Designing a minibinder against a DUF3788 family protein

The target, a DUF3788 family protein from Phycisphaerales (possibly a single domain of it): MVSATPHPKSPWTDRFRQPSLDELRSHYDKQACSLVDRAREMLLDFEGVREGIEWHGVPWRWTLVYTCPDDPTRAWAYLVPSPEKPQIVVPLTTEMIESIPVHRLKKHVRDGIRGGRQVADICWASWDIGTRNELEDVVSLAKRKHKMISAHN

The starting design, a 93-residue minibinder: SDDLVARLRARLSEEPSVPISELTFSELALVLDLVETVILIINGKEYVFDGDEPFPVEILRQYQGGRPGYDVKASIRIDGDTVIITIDEKRRR

Computed backbone of the complex, before any changes:
């Protein structure tokens, strides 16, 4: 029937069918799922933050997108629920970076900002998350961004 | 369908400056998934996304319906295996 054994497609990789969150969780290793679950919990605890899911091309596939009102970057944060290691992306305007004491941040957080791709006035800062401590450090940066957005009100 | 893909590829390969507002978001996402390289040209500055670099599709949503505070013109074309998106914006004030 088939000449090669196809790997079962993960719900994360099927661009033609948006998965539910339960479908995503059922195909992940326990450690990655635990980190994604915790990340979602922490990010959704911020006032006004909403979660969506969108197809973000072949490298990120189905990605969780977090938005809040009046955000000049359009998306407050992204969570790429890769089966092996989740990735968090926090787009930052040039003005936001100027307001962050980057030299006081932990090295791994600072490295994600410095390695971020600059497109127009937005730096696409990102981190692969392997531990809960790393997650908490990155969410602390997202908290600074949230305060900056909220202070404009 | 294969017919939609063929029509999109043909149109975007033949026409030099198709406004992105003439594509639905689904059509735009489909076009972006079919190529290896996306080049954004924003106010004359080139940003290349190839291979391992994520391309945040959300950026394109804001240009389909305009961007608050800006006058925006945005177009798309295909050149071989590359999608080229050109965005010219001028701050309104």
């Amino acid at each position: 029937m088939v000449s090669a054994t196809p790997h079962p497609k993960s719900p994360w990789t099927d661009r033609f069918r948006q998965p539910s969150l339960d479908e995503l969780r059922s195909h992940y290793d326990k450690q990655a799922c635990s980190l994604v679950d915790r990340a979602r919990e922490m990010l959704l605890d911020f006032e006004g933050v909403r979660e969506g899911i969108e197809w973000h091309g072949v490298p990120w596939r189905w990605t969780l997108v977090y938005t809040c009102p009046d955000d000049p970057t359009r998306a407050w944060a992204y969570l790429v629920p890769s089966p092996e290691k989740p990735q968090i992306v926090v787009p930052l305007t040039t003005e936001m970076i100027e307001s962050i004491p980057v030299h006081r941040l932990k090295k791994h957080v600072r490295d994600g900002i410095r390695g971020g791709r600059q497109v127009a006035d937005i730096c696409w800062a990102s981190w692969d998350i392997g531990t809960r401590n790393e997650l908490e450090d990155v969410v602390s940066l997202a908290k600074r961004k949230h305060k900056m957005i909220s202070a404009h009100n | 369908s294969d017919d939609l893909v063929a029509r999109l590829r043909a149109r975007l390969s033949e026409e030099p400056s198709v406004p992105i507002s003439e594509l639905t978001f689904s059509e735009l996402a489909l076009v972006l998934d079919l190529v290896e390289t996306v080049i954004l040209i924003i106010n004359g500055k080139e940003y290349v996304f190839d291979g391992d670099e994520p391309f945040p599709v959300e950026i394109l949503r804001q240009y389909q319906g305009g961007r608050p505070g800006y006058d925006v013109k945005a177009s798309i074309r295909i050149d071989g295996d590359t999608v080229i998106i050109t965005i010219d914006e001028k701050r309104r004030r």

The site on the target includes a strand running from Glu54 to Gly57, the loop after it, and strand residues Tyr78 and Trp124. Further loops contribute Arg15, Phe16, Arg74 and the stretch from Arg117 to Ala120. All structures here are computed, and each verdict on binding comes from assessing those models rather than from measurement. Every substitution is made in the binder and compared with the current lead, the best design so far.

What does Y47Q, in the binder's second strand, do to the starting design? Prediction: it greatly diminishes binding. Tyr47 rests against target Val119 and hydrogen-bonds to the backbone of target Ala120, whereas the glutamine variant cannot be placed reliably. Glutamine can form hydrogen bonds too, but it probably makes a poor replacement for a ring lying against valine.

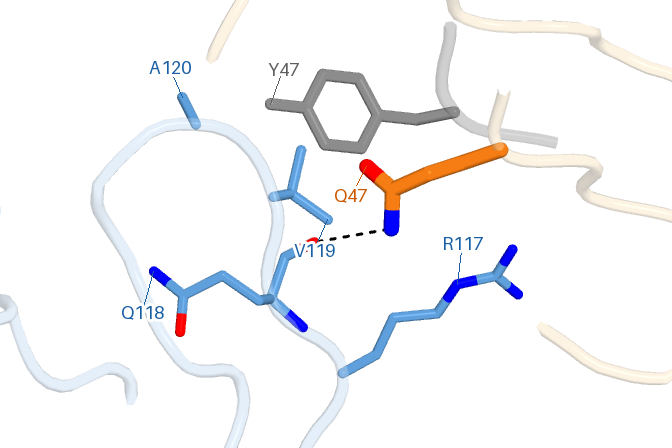
Y47Q near target Arg117 to Ala120, with the old side chain gray, the new one orange and target residues blue. Here and below, any dashes link polar atoms that lie close in one sampled model; some don't hold up in repeat predictions, and the text doesn't count them.

How do L34M in the second helix and I59R in the third fare together? Prediction: the modelled interface deteriorates. Leu34 only grazes target Arg15, while Ile59 sits against target Trp124. The variant has no dependable pose. Putting a charge in place of a hydrophobic contact is a plausible cause, though the two effects cannot be separated.

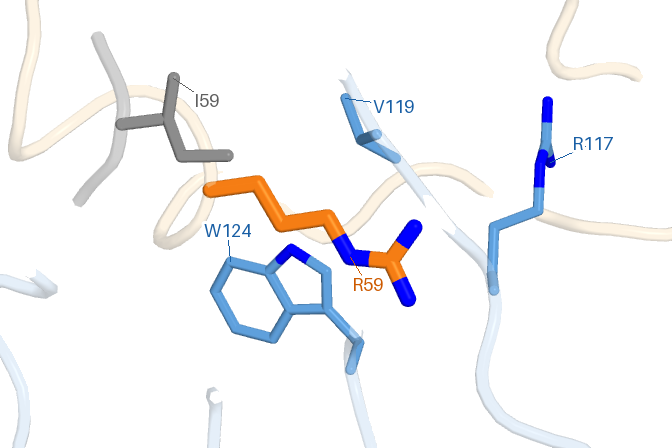
I59R with target Arg117, Val119 and Trp124.

What about Y47H combined with R61K in the third helix? Prediction: the pair is strongly disfavored by the calculation, and the binder's placement becomes uncertain. Arg61 hardly reaches target Glu54 at this stage, and lysine keeps its charge. Suspicion therefore leans toward histidine, whose smaller, more polar ring may not cover target Val119 as tyrosine does.

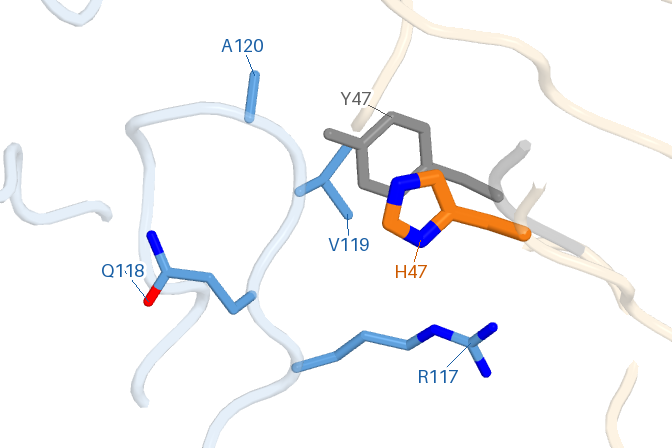
Y47H beside target Arg117, Gln118, Val119 and Ala120.

How does Y47R do on its own? Prediction: binding is expected to fall sharply, again without a trustworthy pose. Arginine is long and has a flat tip, but it brings a positive charge near target Arg117. Like glutamine, it seems unable to reproduce tyrosine's nonpolar packing and hydrogen bond together. The starting design remains the current lead.

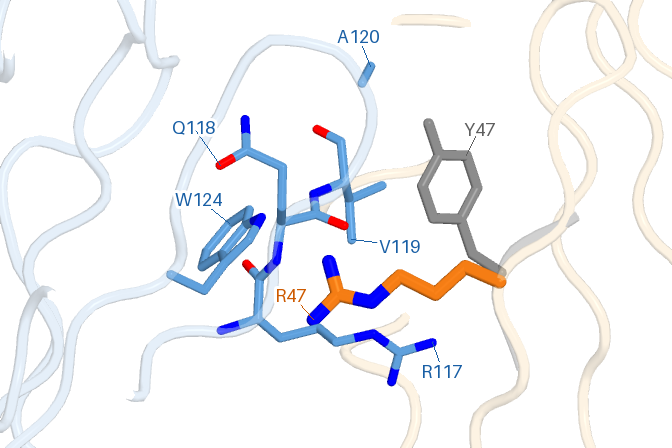
Y47R, laid onto the earlier design's pose, with target Arg117 to Ala120 and Trp124.

What happens when E58D shortens an acidic side chain in the third helix? Prediction: the modelled interface improves. Glu58 lies near the similarly charged target Glu54. So does Asp58, but it also nestles against target His56 and Tyr78 and hydrogen-bonds to the tyrosine. The shorter reach apparently positions the carboxylate better, even with the repulsion unresolved. E58D is carried forward in the current lead.

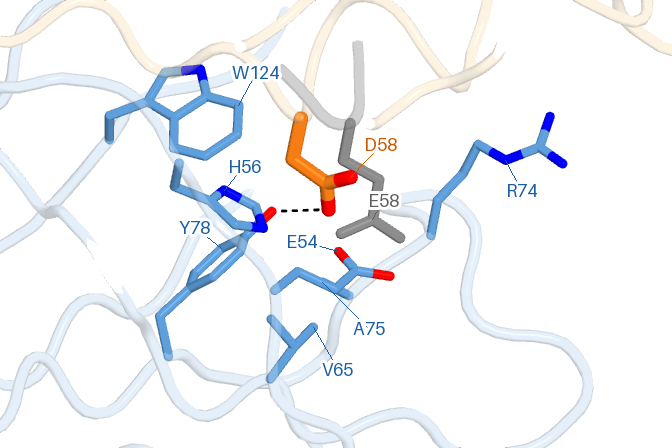
E58D among target residues including Glu54, His56 and Tyr78.

Next, what comes of D52S in a loop and V57A in the third helix? Prediction: this step diminishes binding. Neither aspartate nor serine at binder position 52 holds a lasting contact with the target. Val57 leans on target His56, and the smaller alanine loses that contact. This is the likelier explanation, although an effect of serine on the loop is possible.

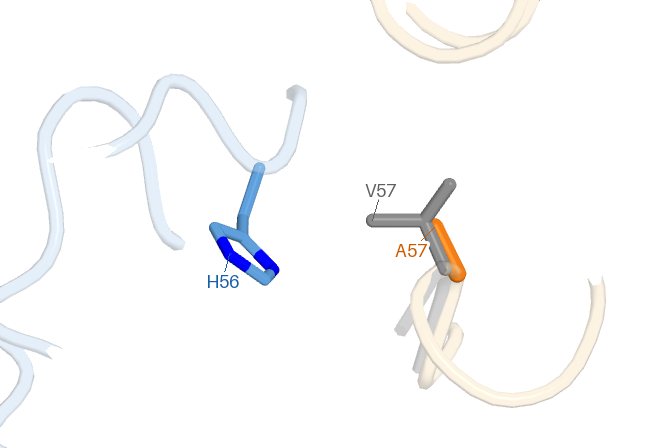
V57A next to target His56.

How does the charge reversal E53R, in the same loop, turn out? Prediction: it is disfavored by the calculation. Glu53 forms a salt bridge with target Arg117, and Arg53 instead sets one positive charge beside another. Trading attraction for repulsion would readily account for the result.

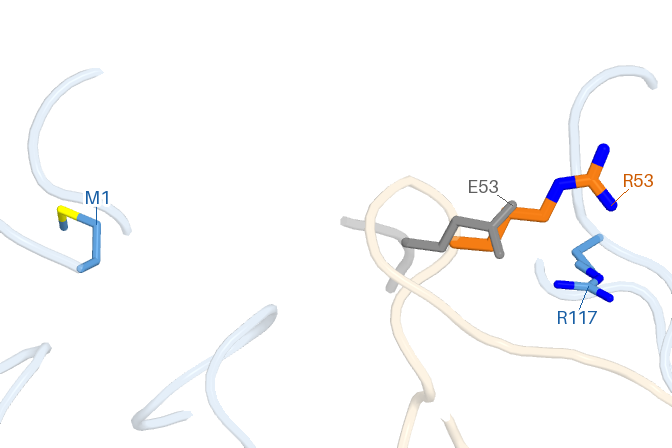
E53R with target Arg117 and Met1.

What is the effect of S26Y in the second helix? Prediction: it boosts binding substantially. Ser26 makes no consistent contact, but Tyr26 lies against target Trp55 and hydrogen-bonds to the backbone of target Arg15. Binder Ala29 also comes to rest on target His56. Tyrosine seems well suited to bridging this gap, offering both an aromatic face and a polar tip. The current lead now carries S26Y and E58D.

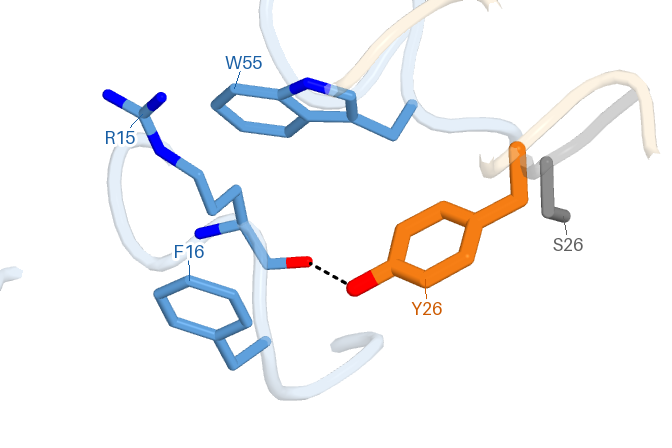
S26Y alongside target Arg15, Phe16 and Trp55.

What does R61G do in this background? Prediction: the modelled interface deteriorates badly. In the current lead, Arg61 makes a salt bridge with target Glu54 and lies along target Arg74 despite their matching charges. Glycine loses the bridge and only brushes Arg74. New contacts from binder Phe25, Ile42 and Glu53 to target Arg74, Ala120 and Arg117, respectively, do not compensate. The missing bridge probably matters, and glycine may also loosen the helix.

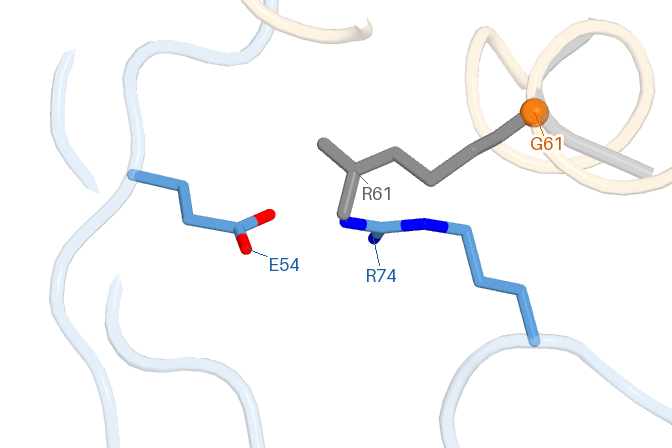
R61G near target Glu54 and Arg74.

How does the second strand respond to Y47P with V48L? Prediction: the calculation heavily disfavors the pair and finds no convincing pose. Besides Tyr47's contacts with target Val119 and Ala120, this stretch supplies a backbone hydrogen bond from Val48 to target Arg117. Proline removes the aromatic ring and tends to distort strands, so it could upset both positions. Leucine's share is unknown.

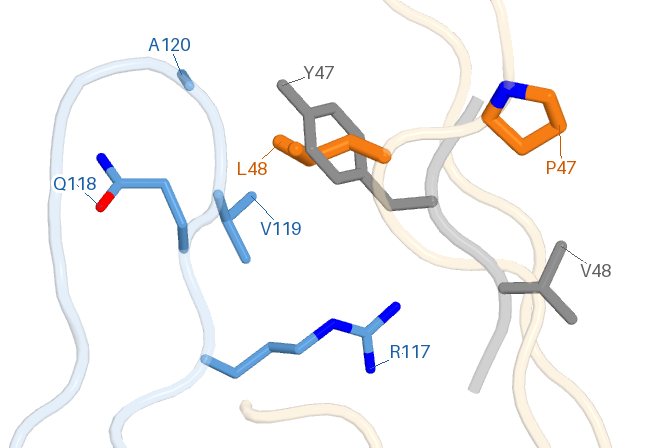
Y47P and V48L, laid onto the earlier design's pose, beside target Arg117 to Ala120.

What follows from F25L in the second helix and I42L in the first strand? Prediction: together they boost binding. Phe25 presses on target Glu54 and His56, which Leu25 merely skims. Position 42 has only slight contact with target Val119 and Ala120 either way. Elsewhere, binder Asp33 gains contact with target Val58, and binder Pro56 with target Trp60. The binder may be settling in differently, but the local contacts do not explain the gain, and neither substitution can claim it alone. Both join the current lead.

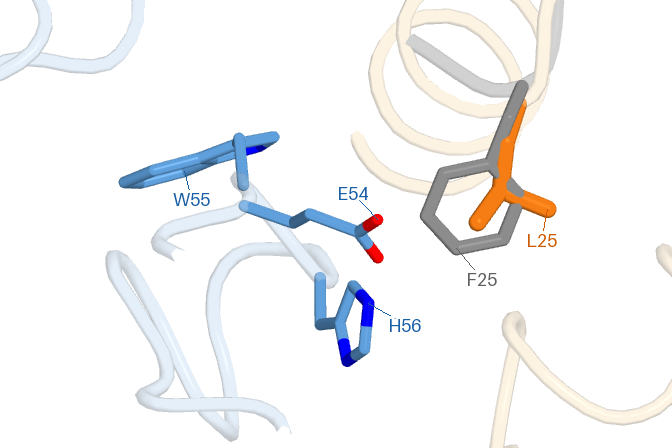
F25L with target Glu54, Trp55 and His56.

What if the two strands receive L42Y and F49W? Prediction: the modelled interface deteriorates markedly. Tyr42 meets target Ala120 more fully than leucine does, and Trp49 keeps phenylalanine's contact with target Arg117 while adding target Val119. However, binder Ala29 loses its hold on target His56. The added bulk may shift the binder, so more local contact need not mean a better overall fit.

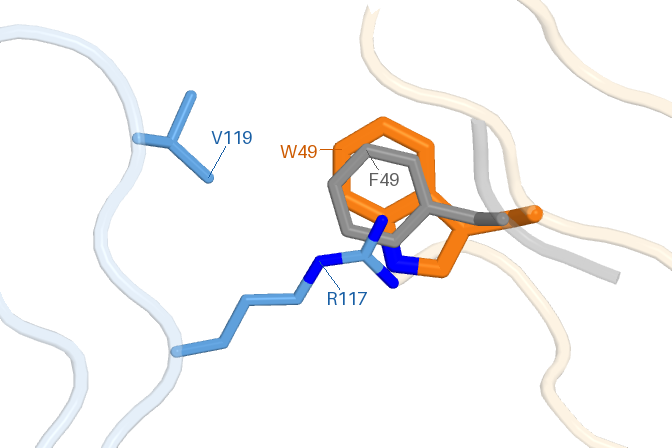
F49W beside target Arg117 and Val119.

How does I59F fare in the third helix? Prediction: it diminishes binding considerably. Ile59 now touches both Val119 and Trp124 of the target. Phenylalanine retains only Val119, and binder Pro56 loses its contact with target Trp60. Hydrophobicity alone appears insufficient here, with the ring probably the wrong shape for the space.

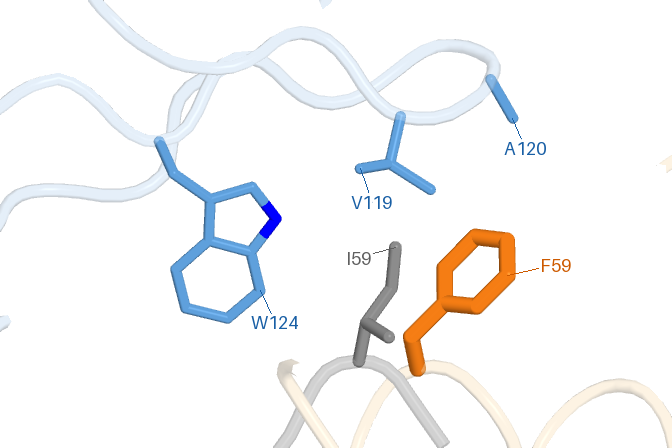
I59F with target Val119, Ala120 and Trp124.

And what of I59L paired with R61K, both in that helix? Prediction: the combination is strongly disfavored by the calculation. Leu59 makes only glancing contact with target Val119 and Trp124, and Lys61 loses the salt bridge to target Glu54 without finding another stable partner. Either loss could be responsible. Both substitutions preserve chemical class, which suggests that exact shape and reach matter.

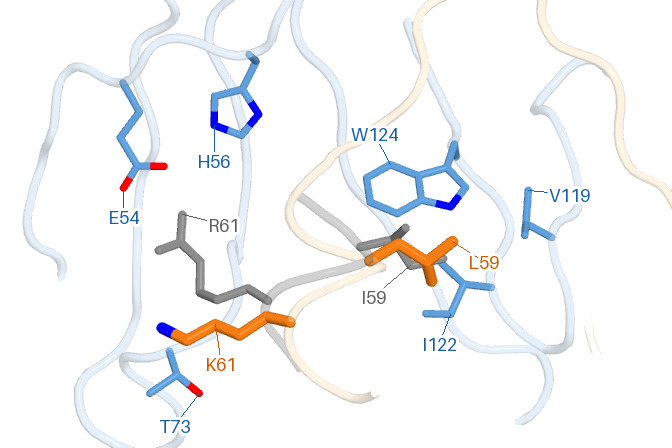
R61K and I59L among target residues including Glu54, Val119 and Trp124.

What results from D33L in the second helix together with E53D? Prediction: binding drops steeply, and the pose becomes unreliable. Asp33 forms a salt bridge with target Arg15, hydrogen-bonds to target Trp55 and the backbone of target Val58, and fits against target Gly57. A leucine side chain can make none of those polar bonds. Asp53 keeps its charge but may fall short of target Arg117, so both substitutions could contribute.

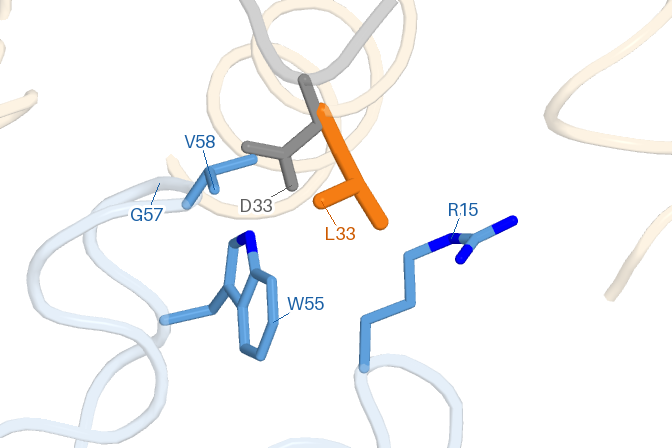
D33L with target Arg15, Trp55, Gly57 and Val58.

The best design overall carries F25L, S26Y, I42L and E58D. It has a confidently modelled interface and is predicted to bind far better than the start.

Its sequence: SDDLVARLRARLSEEPSVPISELTLYELALVLDLVETVILILNGKEYVFDGDEPFPVDILRQYQGGRPGYDVKASIRIDGDTVIITIDEKRRR

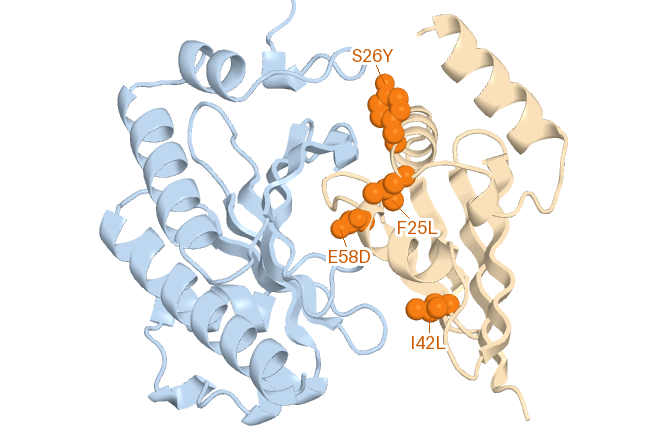
The whole final complex, with the target pale blue, the binder pale orange and side chains that differ from the start as orange spheres.

Against this target, the predictions favor two binder tyrosines that each combine packing with a hydrogen bond to the target's backbone: Tyr26 by target Trp55 and Arg15, and Tyr47 by target Val119 and Ala120. They favor isoleucine at binder position 59 against target Val119 and Trp124 and, less certainly, valine at 57 against target His56. The leucines at 25 and 42 are supported only as a pair.

The preferred polar contacts are binder Glu53 with target Arg117, binder Arg61 with target Glu54, and the short binder Asp58 with target Tyr78. Binder Asp33 also looks worth keeping for its network around target Arg15 and Trp55, though it is never changed alone. The calculations argue against replacing Tyr47, putting a positive charge at 53, reshaping Ile59, stripping the side chain from 61, or enlarging 42 and 49 together.